# Tuning a minibinder against an MpsC domain protein

Target sequence: MGDSKRGRELQFANLVRSYRKNHIGKGPEKIKITFSGNWAIAHMSGNLSPVERFIASSEQGRMMIWQARTHMIKELYSQTRPKEMEELVGAKFVQLFTDINVEKDETVSVFVFDRPIDGSDTMHTI

Starting binder sequence: MTKEEQVQASKDFIDDNPAKPLQDKFDEFSFWHVFVKNNGQFSQDDVEVLQETAEYAGELLEEQAQ

Backbone model:
Amino acid sequence: MGDSKRGRELQFANLVRSYRKNHIGKGPEKIKITFSGNWAIAHMSGNLSPVERFIASSEQGRMMIWQARTHMIKELYSQTRPKEMEELVGAKFVQLFTDINVEKDETVSVFVFDRPIDGSDTMHTI
Amino acid sequence: MTKEEQVQASKDFIDDNPAKPLQDKFDEFSFWHVFVKNNGQFSQDDVEVLQETAEYAGELLEEQAQ
């Protein structure tokens, strides 16, 4: 049972890598997924391509990257429901919270689902 | 930096990073051109820098295909 959660977290990480590669062009070099209640929390680093790192060398370019890696990504997930992630965790995707520290190339994202995905029982809520 | 200096720096990046496939450079700079063009918070100079950079990568691709 504990291995099942850890196994699903690893599989979710692979789905995040694939989604980002397919829709953004590059997946993160490092990713860690933690399921907590109805959240899948992703800590990612090494998100930017060499072209994006070059663009980010200026403050204006960092703003371009920031808007794409926050605003555009949230819109993308709202328009293209991540069905494989939903199937993996047994819940429907609700929304994404995400932010990036462009200078450090570190992202934190929270995938919000409509029910617990961490093995907790929603019928115990009071 | 002036627009012309920014374009030259971008061309230098394209030229100096041969391990990165030229098609990928073209695709990425083309994406950023469109993204910035469609985002009203960025200047026309920002749009033109990315446009000229993508065009440069595209010209190099056409030379490879000869």

The target is a Na+-translocating membrane potential-generating system MpsC domain-containing protein from the Terrabacteria group. The site runs from target S49 to M72 and is mostly helical. Its nonpolar residues include V51, F54, I55, M63, M64 and A68, interspersed with polar ones such as E52, Q60 and Q67.

The 66-residue binder meets this surface with three helices and their connecting loops. Each round mutates the incumbent, the best binder so far. All structures and binding outcomes here are computed predictions, and none comes from an experiment.

## Round 1: F13L+K20Q

Problem: F13, in binder helix 1, rests against target V51 and F54, while the binder's loop residue K20 touches that same valine. What happens with leucine and glutamine in their places?

Solution: The variant is far less likely to bind, by the model, and has no reliable pose. Losing the aromatic ring may matter, but this round cannot separate the two mutations.

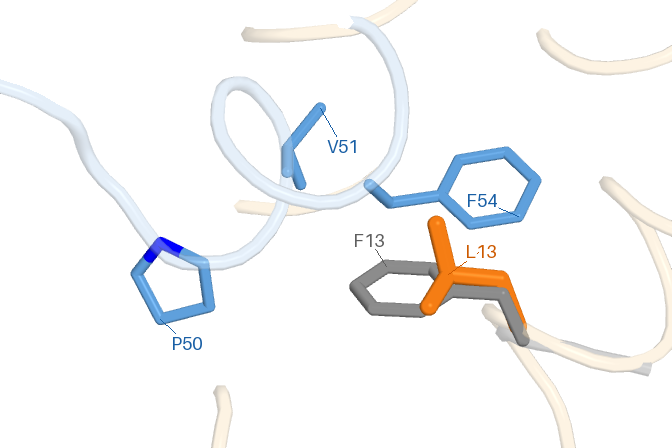
F13L overlaid on the incumbent's pose, with the old side chain gray, the new one orange and target P50, V51 and F54 blue. Each close-up shows one of several predicted models, with close polar atoms joined by dashes; the text counts only contacts that most of the models share.

## Round 2: F31V

Problem: F31, in binder helix 2, lies against target M72. Can valine do the same job?

Solution: Valine is predicted to destabilize the complex greatly, leaving the binder's placement uncertain. It is probably too short to reach the methionine, and its branching suits a helix poorly.

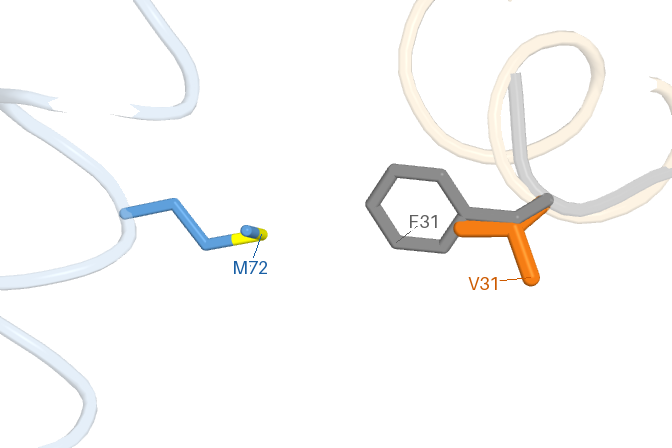
F31V overlaid on the incumbent's pose, beside target M72.

## Round 3: F13H+F42I

Problem: Binder F13 covers target V51 and F54, and binder F42 reaches from a loop to target M63, M64 and Q67. How do histidine and isoleucine compare?

Solution: By the model, binding becomes much less likely, and no dependable pose emerges. Histidine adds polarity and isoleucine removes a flat ring, so either could be responsible.

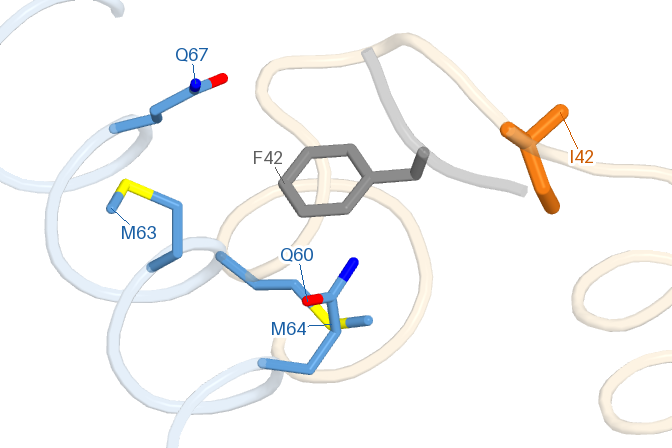
F42I overlaid on the incumbent's pose, with target Q60, M63, M64 and Q67.

## Round 4: F42Y

Problem: Tyrosine adds a hydroxyl to the binder ring that meets target M63, M64 and Q67. What does that addition do?

Solution: It is predicted to destabilize the complex severely. There are no trustworthy contacts to inspect, but the hydroxyl may crowd the site or be buried without a partner.

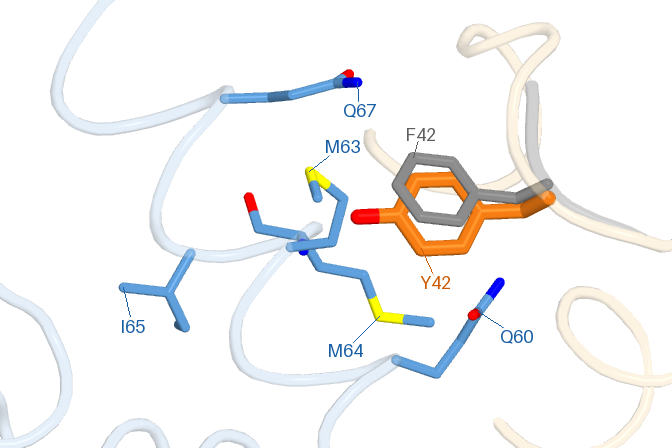
F42Y overlaid on the incumbent's pose, with target Q60, M63, M64, I65 and Q67.

## Round 5: E28V

Problem: E28, in binder helix 2, hydrogen-bonds to target S49 and leans on target V51. How does a nonpolar replacement fare?

Solution: The model rates this design far less likely to bind and cannot place it with confidence. A valine side chain cannot form the hydrogen bond, which plausibly accounts for part of the loss.

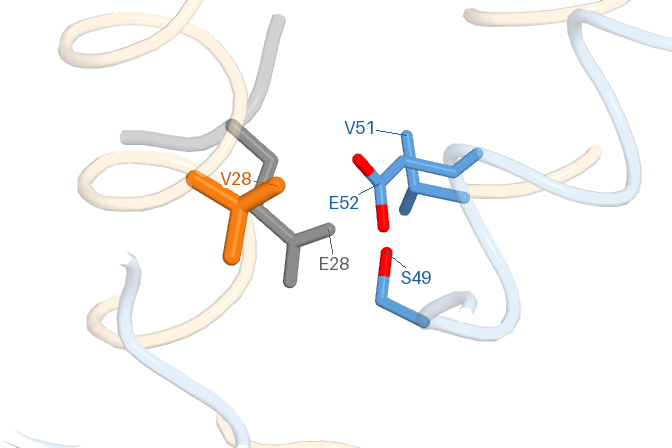
E28V with target S49, V51 and E52.

## Round 6: F13L

Problem: Leucine now replaces binder F13 while K20 stays. Is it a match for the ring against target V51 and F54?

Solution: Strong destabilization is predicted, again without a settled pose. F13L is thus enough to produce a loss like that of round 1, suggesting that this patch needs more than hydrophobicity.

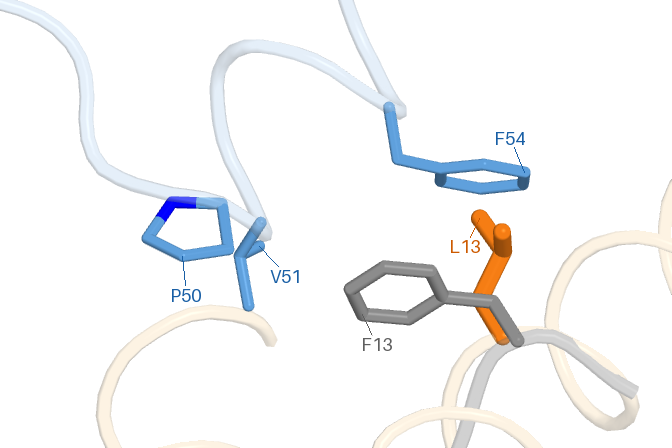
F13L overlaid on the incumbent's pose, near target P50, V51 and F54.

## Round 7: S10A+N39W

Problem: S10, in binder helix 1, touches target F54, while N39, in binder helix 2, only grazes target Q67. What follows when both become more hydrophobic?

Solution: The variant is about as likely to bind as before, by the model, so the starting design remains the incumbent. Binder A10 keeps the contact with target F54, and binder W39 reaches target H71. An added contact need not bring a net gain.

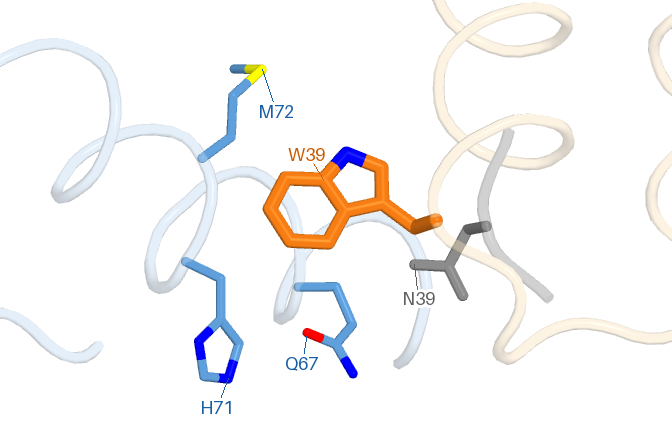
N39W with target Q67, H71 and M72.

## Round 8: F31W+N39S

Problem: Binder F31 sits on target M72, and binder N39 brushes target Q67. What comes of enlarging the first and shrinking the second?

Solution: The pair is predicted to stabilize the complex, and both mutations enter the incumbent. W31 still meets target M72, while S39 makes no lasting contact. The broader indole ring may cover the methionine better, although this round isolates neither mutation.

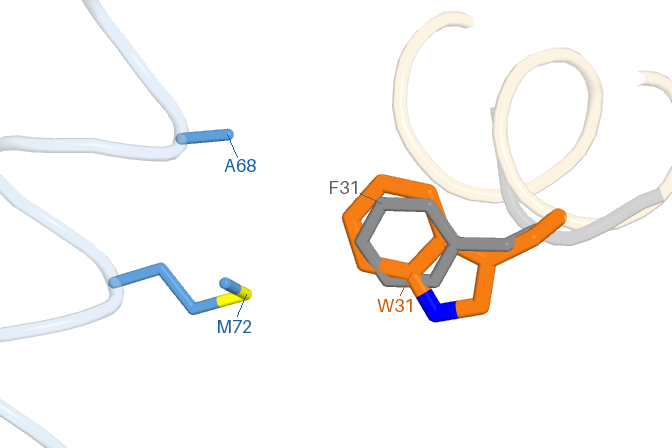
F31W with target A68 and M72.

## Round 9: F35I

Problem: In the incumbent, F35 of helix 2 lies against target Q67 and A68. Can isoleucine stand in?

Solution: This design is less likely to bind, by the model. I35 contacts target M72 instead, and binder W31 loses its own contact with that methionine. The branched side chain seems to disturb its neighbor's packing as well as giving up the ring's partners.

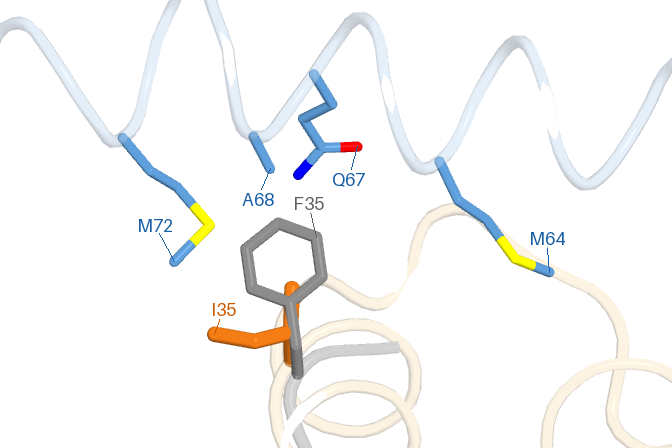
F35I with target M64, Q67, A68 and M72.

## Round 10: F13A

Problem: Binder F13 now touches target P50, V51 and F54. What if it is trimmed to a methyl group?

Solution: The model predicts a much less stable complex and offers no convincing pose. Alanine probably leaves this nonpolar patch uncovered.

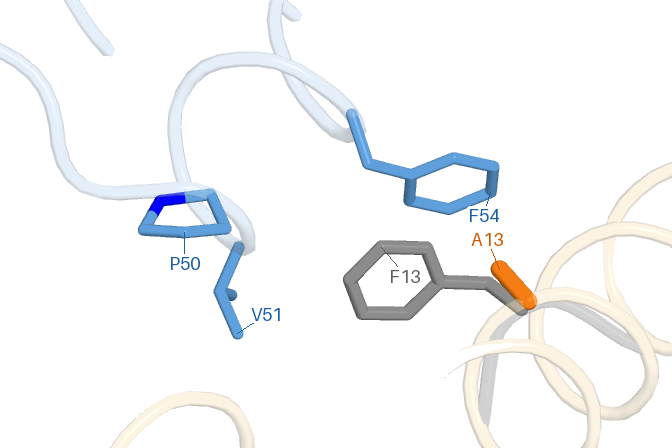
F13A overlaid on the incumbent's pose, with target P50, V51 and F54.

## Round 11: F13N

Problem: Asparagine puts an amide where binder F13 meets target P50, V51 and F54. How does the patch respond?

Solution: Binding is far less likely, by the model, and the bound arrangement is unresolved. A small polar group presumably gives up water without replacing the ring's packing.

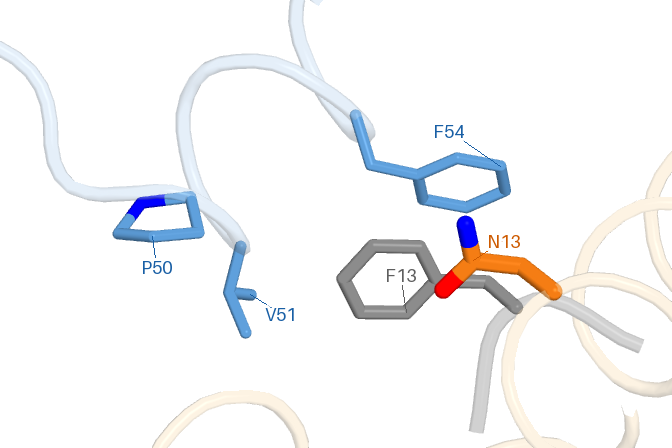
F13N with target P50, V51 and F54.

## Round 12: F29Y

Problem: F29, in binder helix 2, nestles among target V51, F54 and I55. What is the effect of a hydroxyl here?

Solution: The mutation is predicted to destabilize the complex sharply. Y29 retains only target V51, and binder S10 loses target F54. The hydroxyl likely fits poorly in this nonpolar cluster and shifts the surrounding packing.

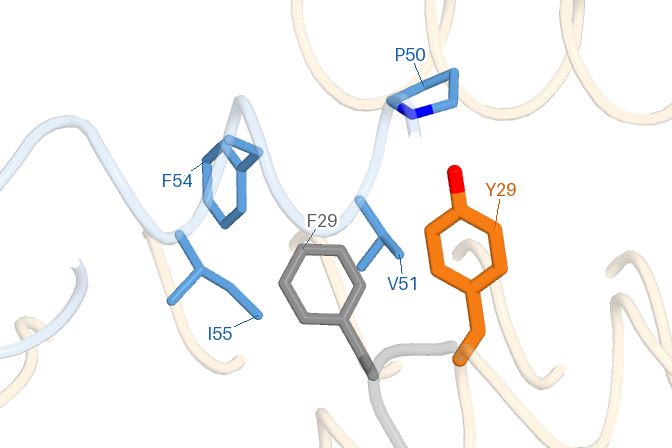
F29Y with target P50, V51, F54 and I55.

## Round 13: S10N+F42T

Problem: Binder S10 adjoins target F54, and binder F42 covers target M63 and M64. How do asparagine and threonine fare together?

Solution: They make the design much less likely to bind, by the model, with no reliable placement. Threonine may cover the methionines poorly, or asparagine may crowd target F54, and their shares are unknown.

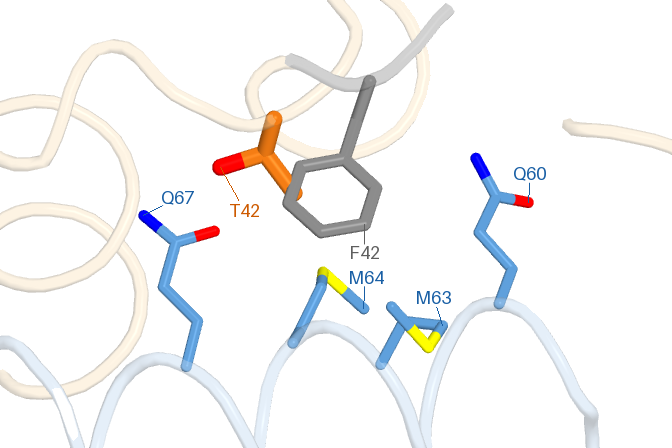
F42T with target Q60, M63, M64 and Q67.

## Round 14: F13Y+F35P

Problem: Binder F13 contacts target P50, V51 and F54, while binder F35 contacts target Q67 and A68. What do tyrosine and proline bring?

Solution: A large destabilization is predicted, and the pose is uncertain. Proline is a natural suspect because it removes an aromatic ring and tends to break helices, but the pair alone cannot establish that.

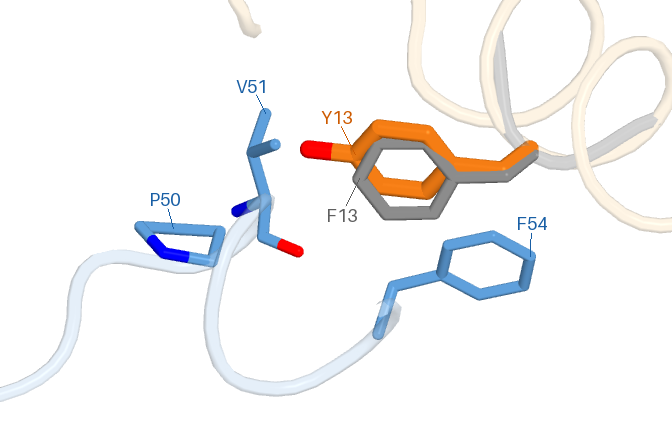
F13Y overlaid on the incumbent's pose, with target P50, V51 and F54.

## Round 15: F42G

Problem: Glycine is common in loops. Can it replace binder F42 over target M63 and M64?

Solution: By the model, the variant is far less likely to bind. G42 only skims target M64. Although binder Q41 gains packing against target Q67, binder F29 loses target I55 and binder L50 loses target M64. The ring appears to brace the interface well beyond its own loop.

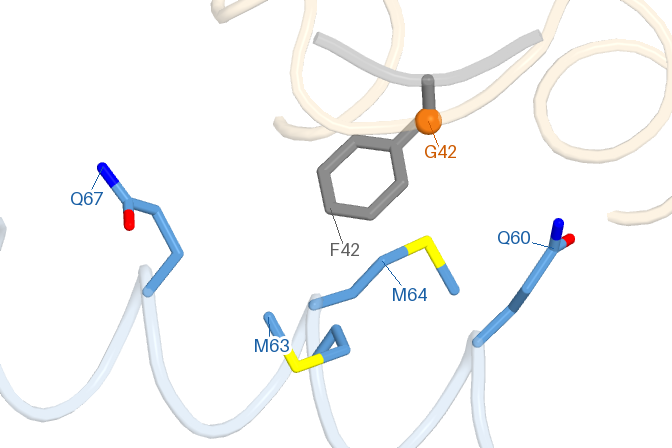
F42G with target Q60, M63, M64 and Q67.

## Round 16: F13Y

Problem: Tyrosine replaces binder F13 against target P50, V51 and F54, this time with binder F35 intact. What does it do alone?

Solution: It is predicted to stabilize the complex and joins the incumbent, which points to F35P as the trouble in round 14. Y13 lies against target V51 and F54 but no longer P50, and binder E28 now sits near the similarly charged target E52. These contacts do not explain the gain, though tyrosine does keep the six-membered aromatic ring that the other replacements here lack.

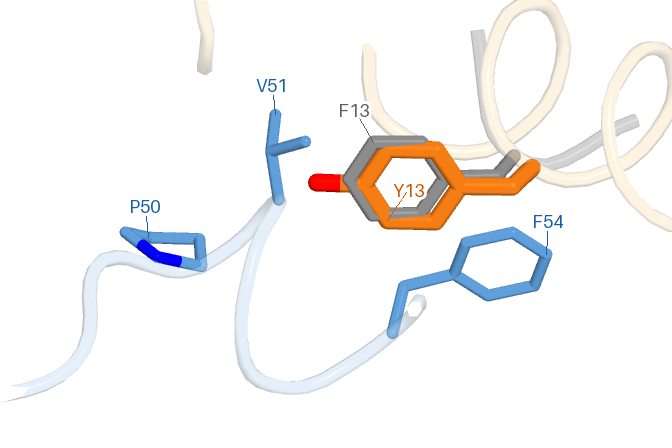
F13Y with target P50, V51 and F54.

## Round 17: W31F

Problem: Binder W31 rests on target M72. With Y13 and S39 in the binder, what happens when the original phenylalanine returns?

Solution: The reversal leaves the design much less likely to bind, by the model. F31 makes no persistent target contact, and easing the close approach of binder E28 to target E52 does not compensate. Tryptophan's reach seems to matter, which supports F31W as the useful part of round 8.

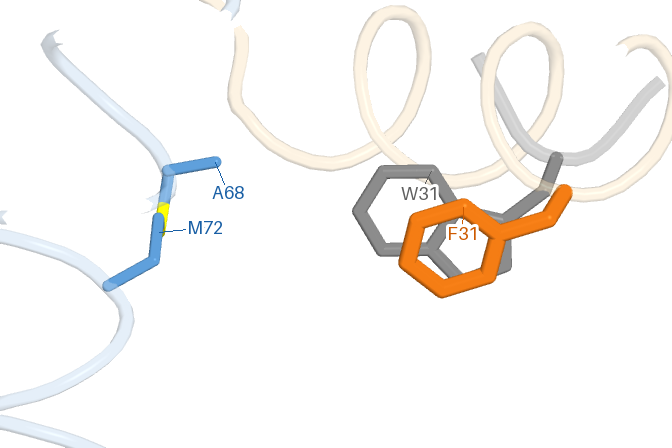
W31F with target A68 and M72.

## Round 18: A9S+W32M

Problem: A9, in binder helix 1, hardly reaches target F54, whereas W32, in binder helix 2, spans target E52, I55, M64, I65 and A68. Can serine and methionine take over?

Solution: Together they are predicted to destabilize the complex heavily, and no credible pose remains. A slender methionine probably cannot fill the indole's space, though A9S may also contribute.

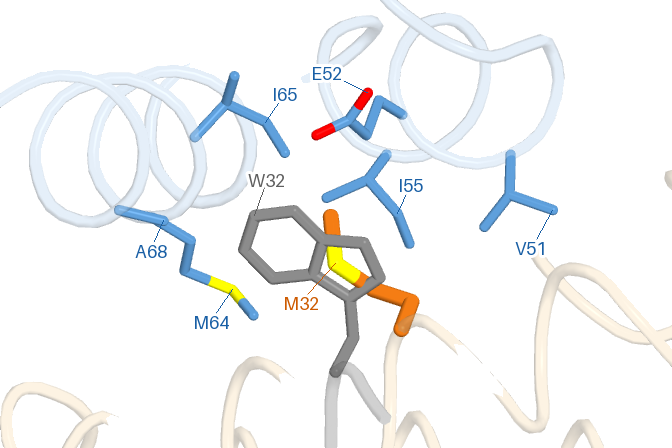
W32M with target V51, E52, I55, M64, I65 and A68.

## Round 19: K20V

Problem: The binder's loop residue K20 touches target V51. How does a short, uncharged side chain compare?

Solution: The design is more likely to bind, by the model, and becomes the incumbent. V20 settles against target P50, and binder Y13 gains a hydrogen bond to that proline's backbone. Compact nonpolar packing may help align the tyrosine hydroxyl.

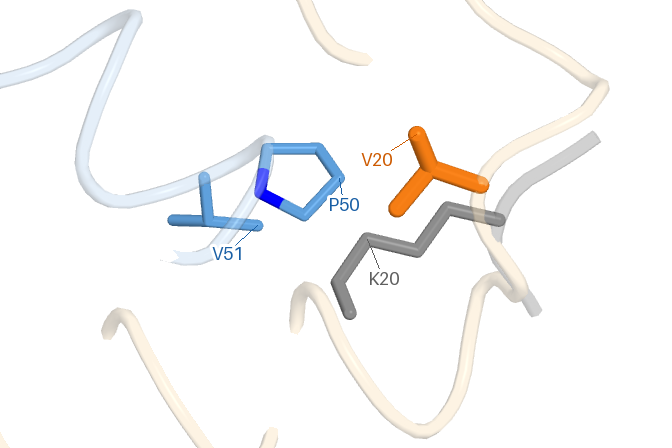
K20V with target P50 and V51.

## The final design: F13Y+K20V+F31W+N39S

The best design overall is the incumbent from round 19. By the model, it is far more likely to bind than the starting design, and its interface is predicted with confidence.

Final binder sequence: MTKEEQVQASKDYIDDNPAVPLQDKFDEFSWWHVFVKNSGQFSQDDVEVLQETAEYAGELLEEQAQ

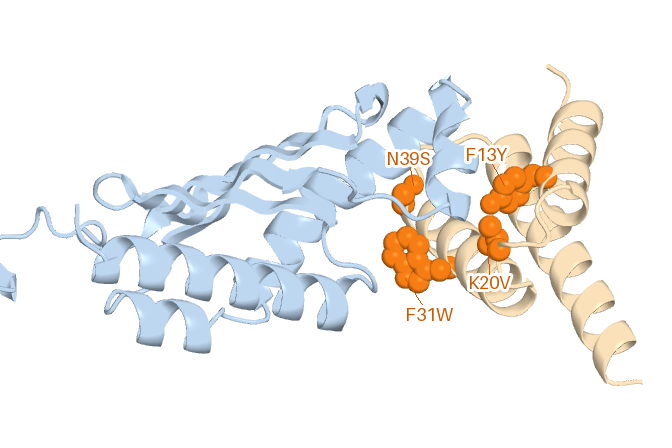
The final complex, with the target pale blue, the binder pale orange and the side chains of F13Y+K20V+F31W+N39S as orange spheres.

## What this target wants from a binder

The predictions favor aromatic side chains over the target's nonpolar helices. At the center, binder W32 spans target I55, M64, I65 and A68 and hydrogen-bonds to target E52. Target V51 and F54 are best served by phenylalanine at binder position 29 and tyrosine, ahead of phenylalanine, at 13, with valine at 20 beside target P50.

Across the site, the model prefers tryptophan at binder position 31 for target M72, phenylalanine at 35 for target Q67, A68 and M72, and phenylalanine at 42 for target M63 and M64. Binder V36 and L50 add cover on target M64. Binder E28, Q41 and D46 hydrogen-bond to target S49, Q67 and Q60, respectively, though only E28 is probed by mutation.

The predictions argue against shrinking the interface rings, replacing E28 with valine and, probably, putting proline in helix 2. Hydroxyls need judging by position: tyrosine is strongly disfavored at binder positions 29 and 42, yet favored at 13, where the final model gives it a backbone partner.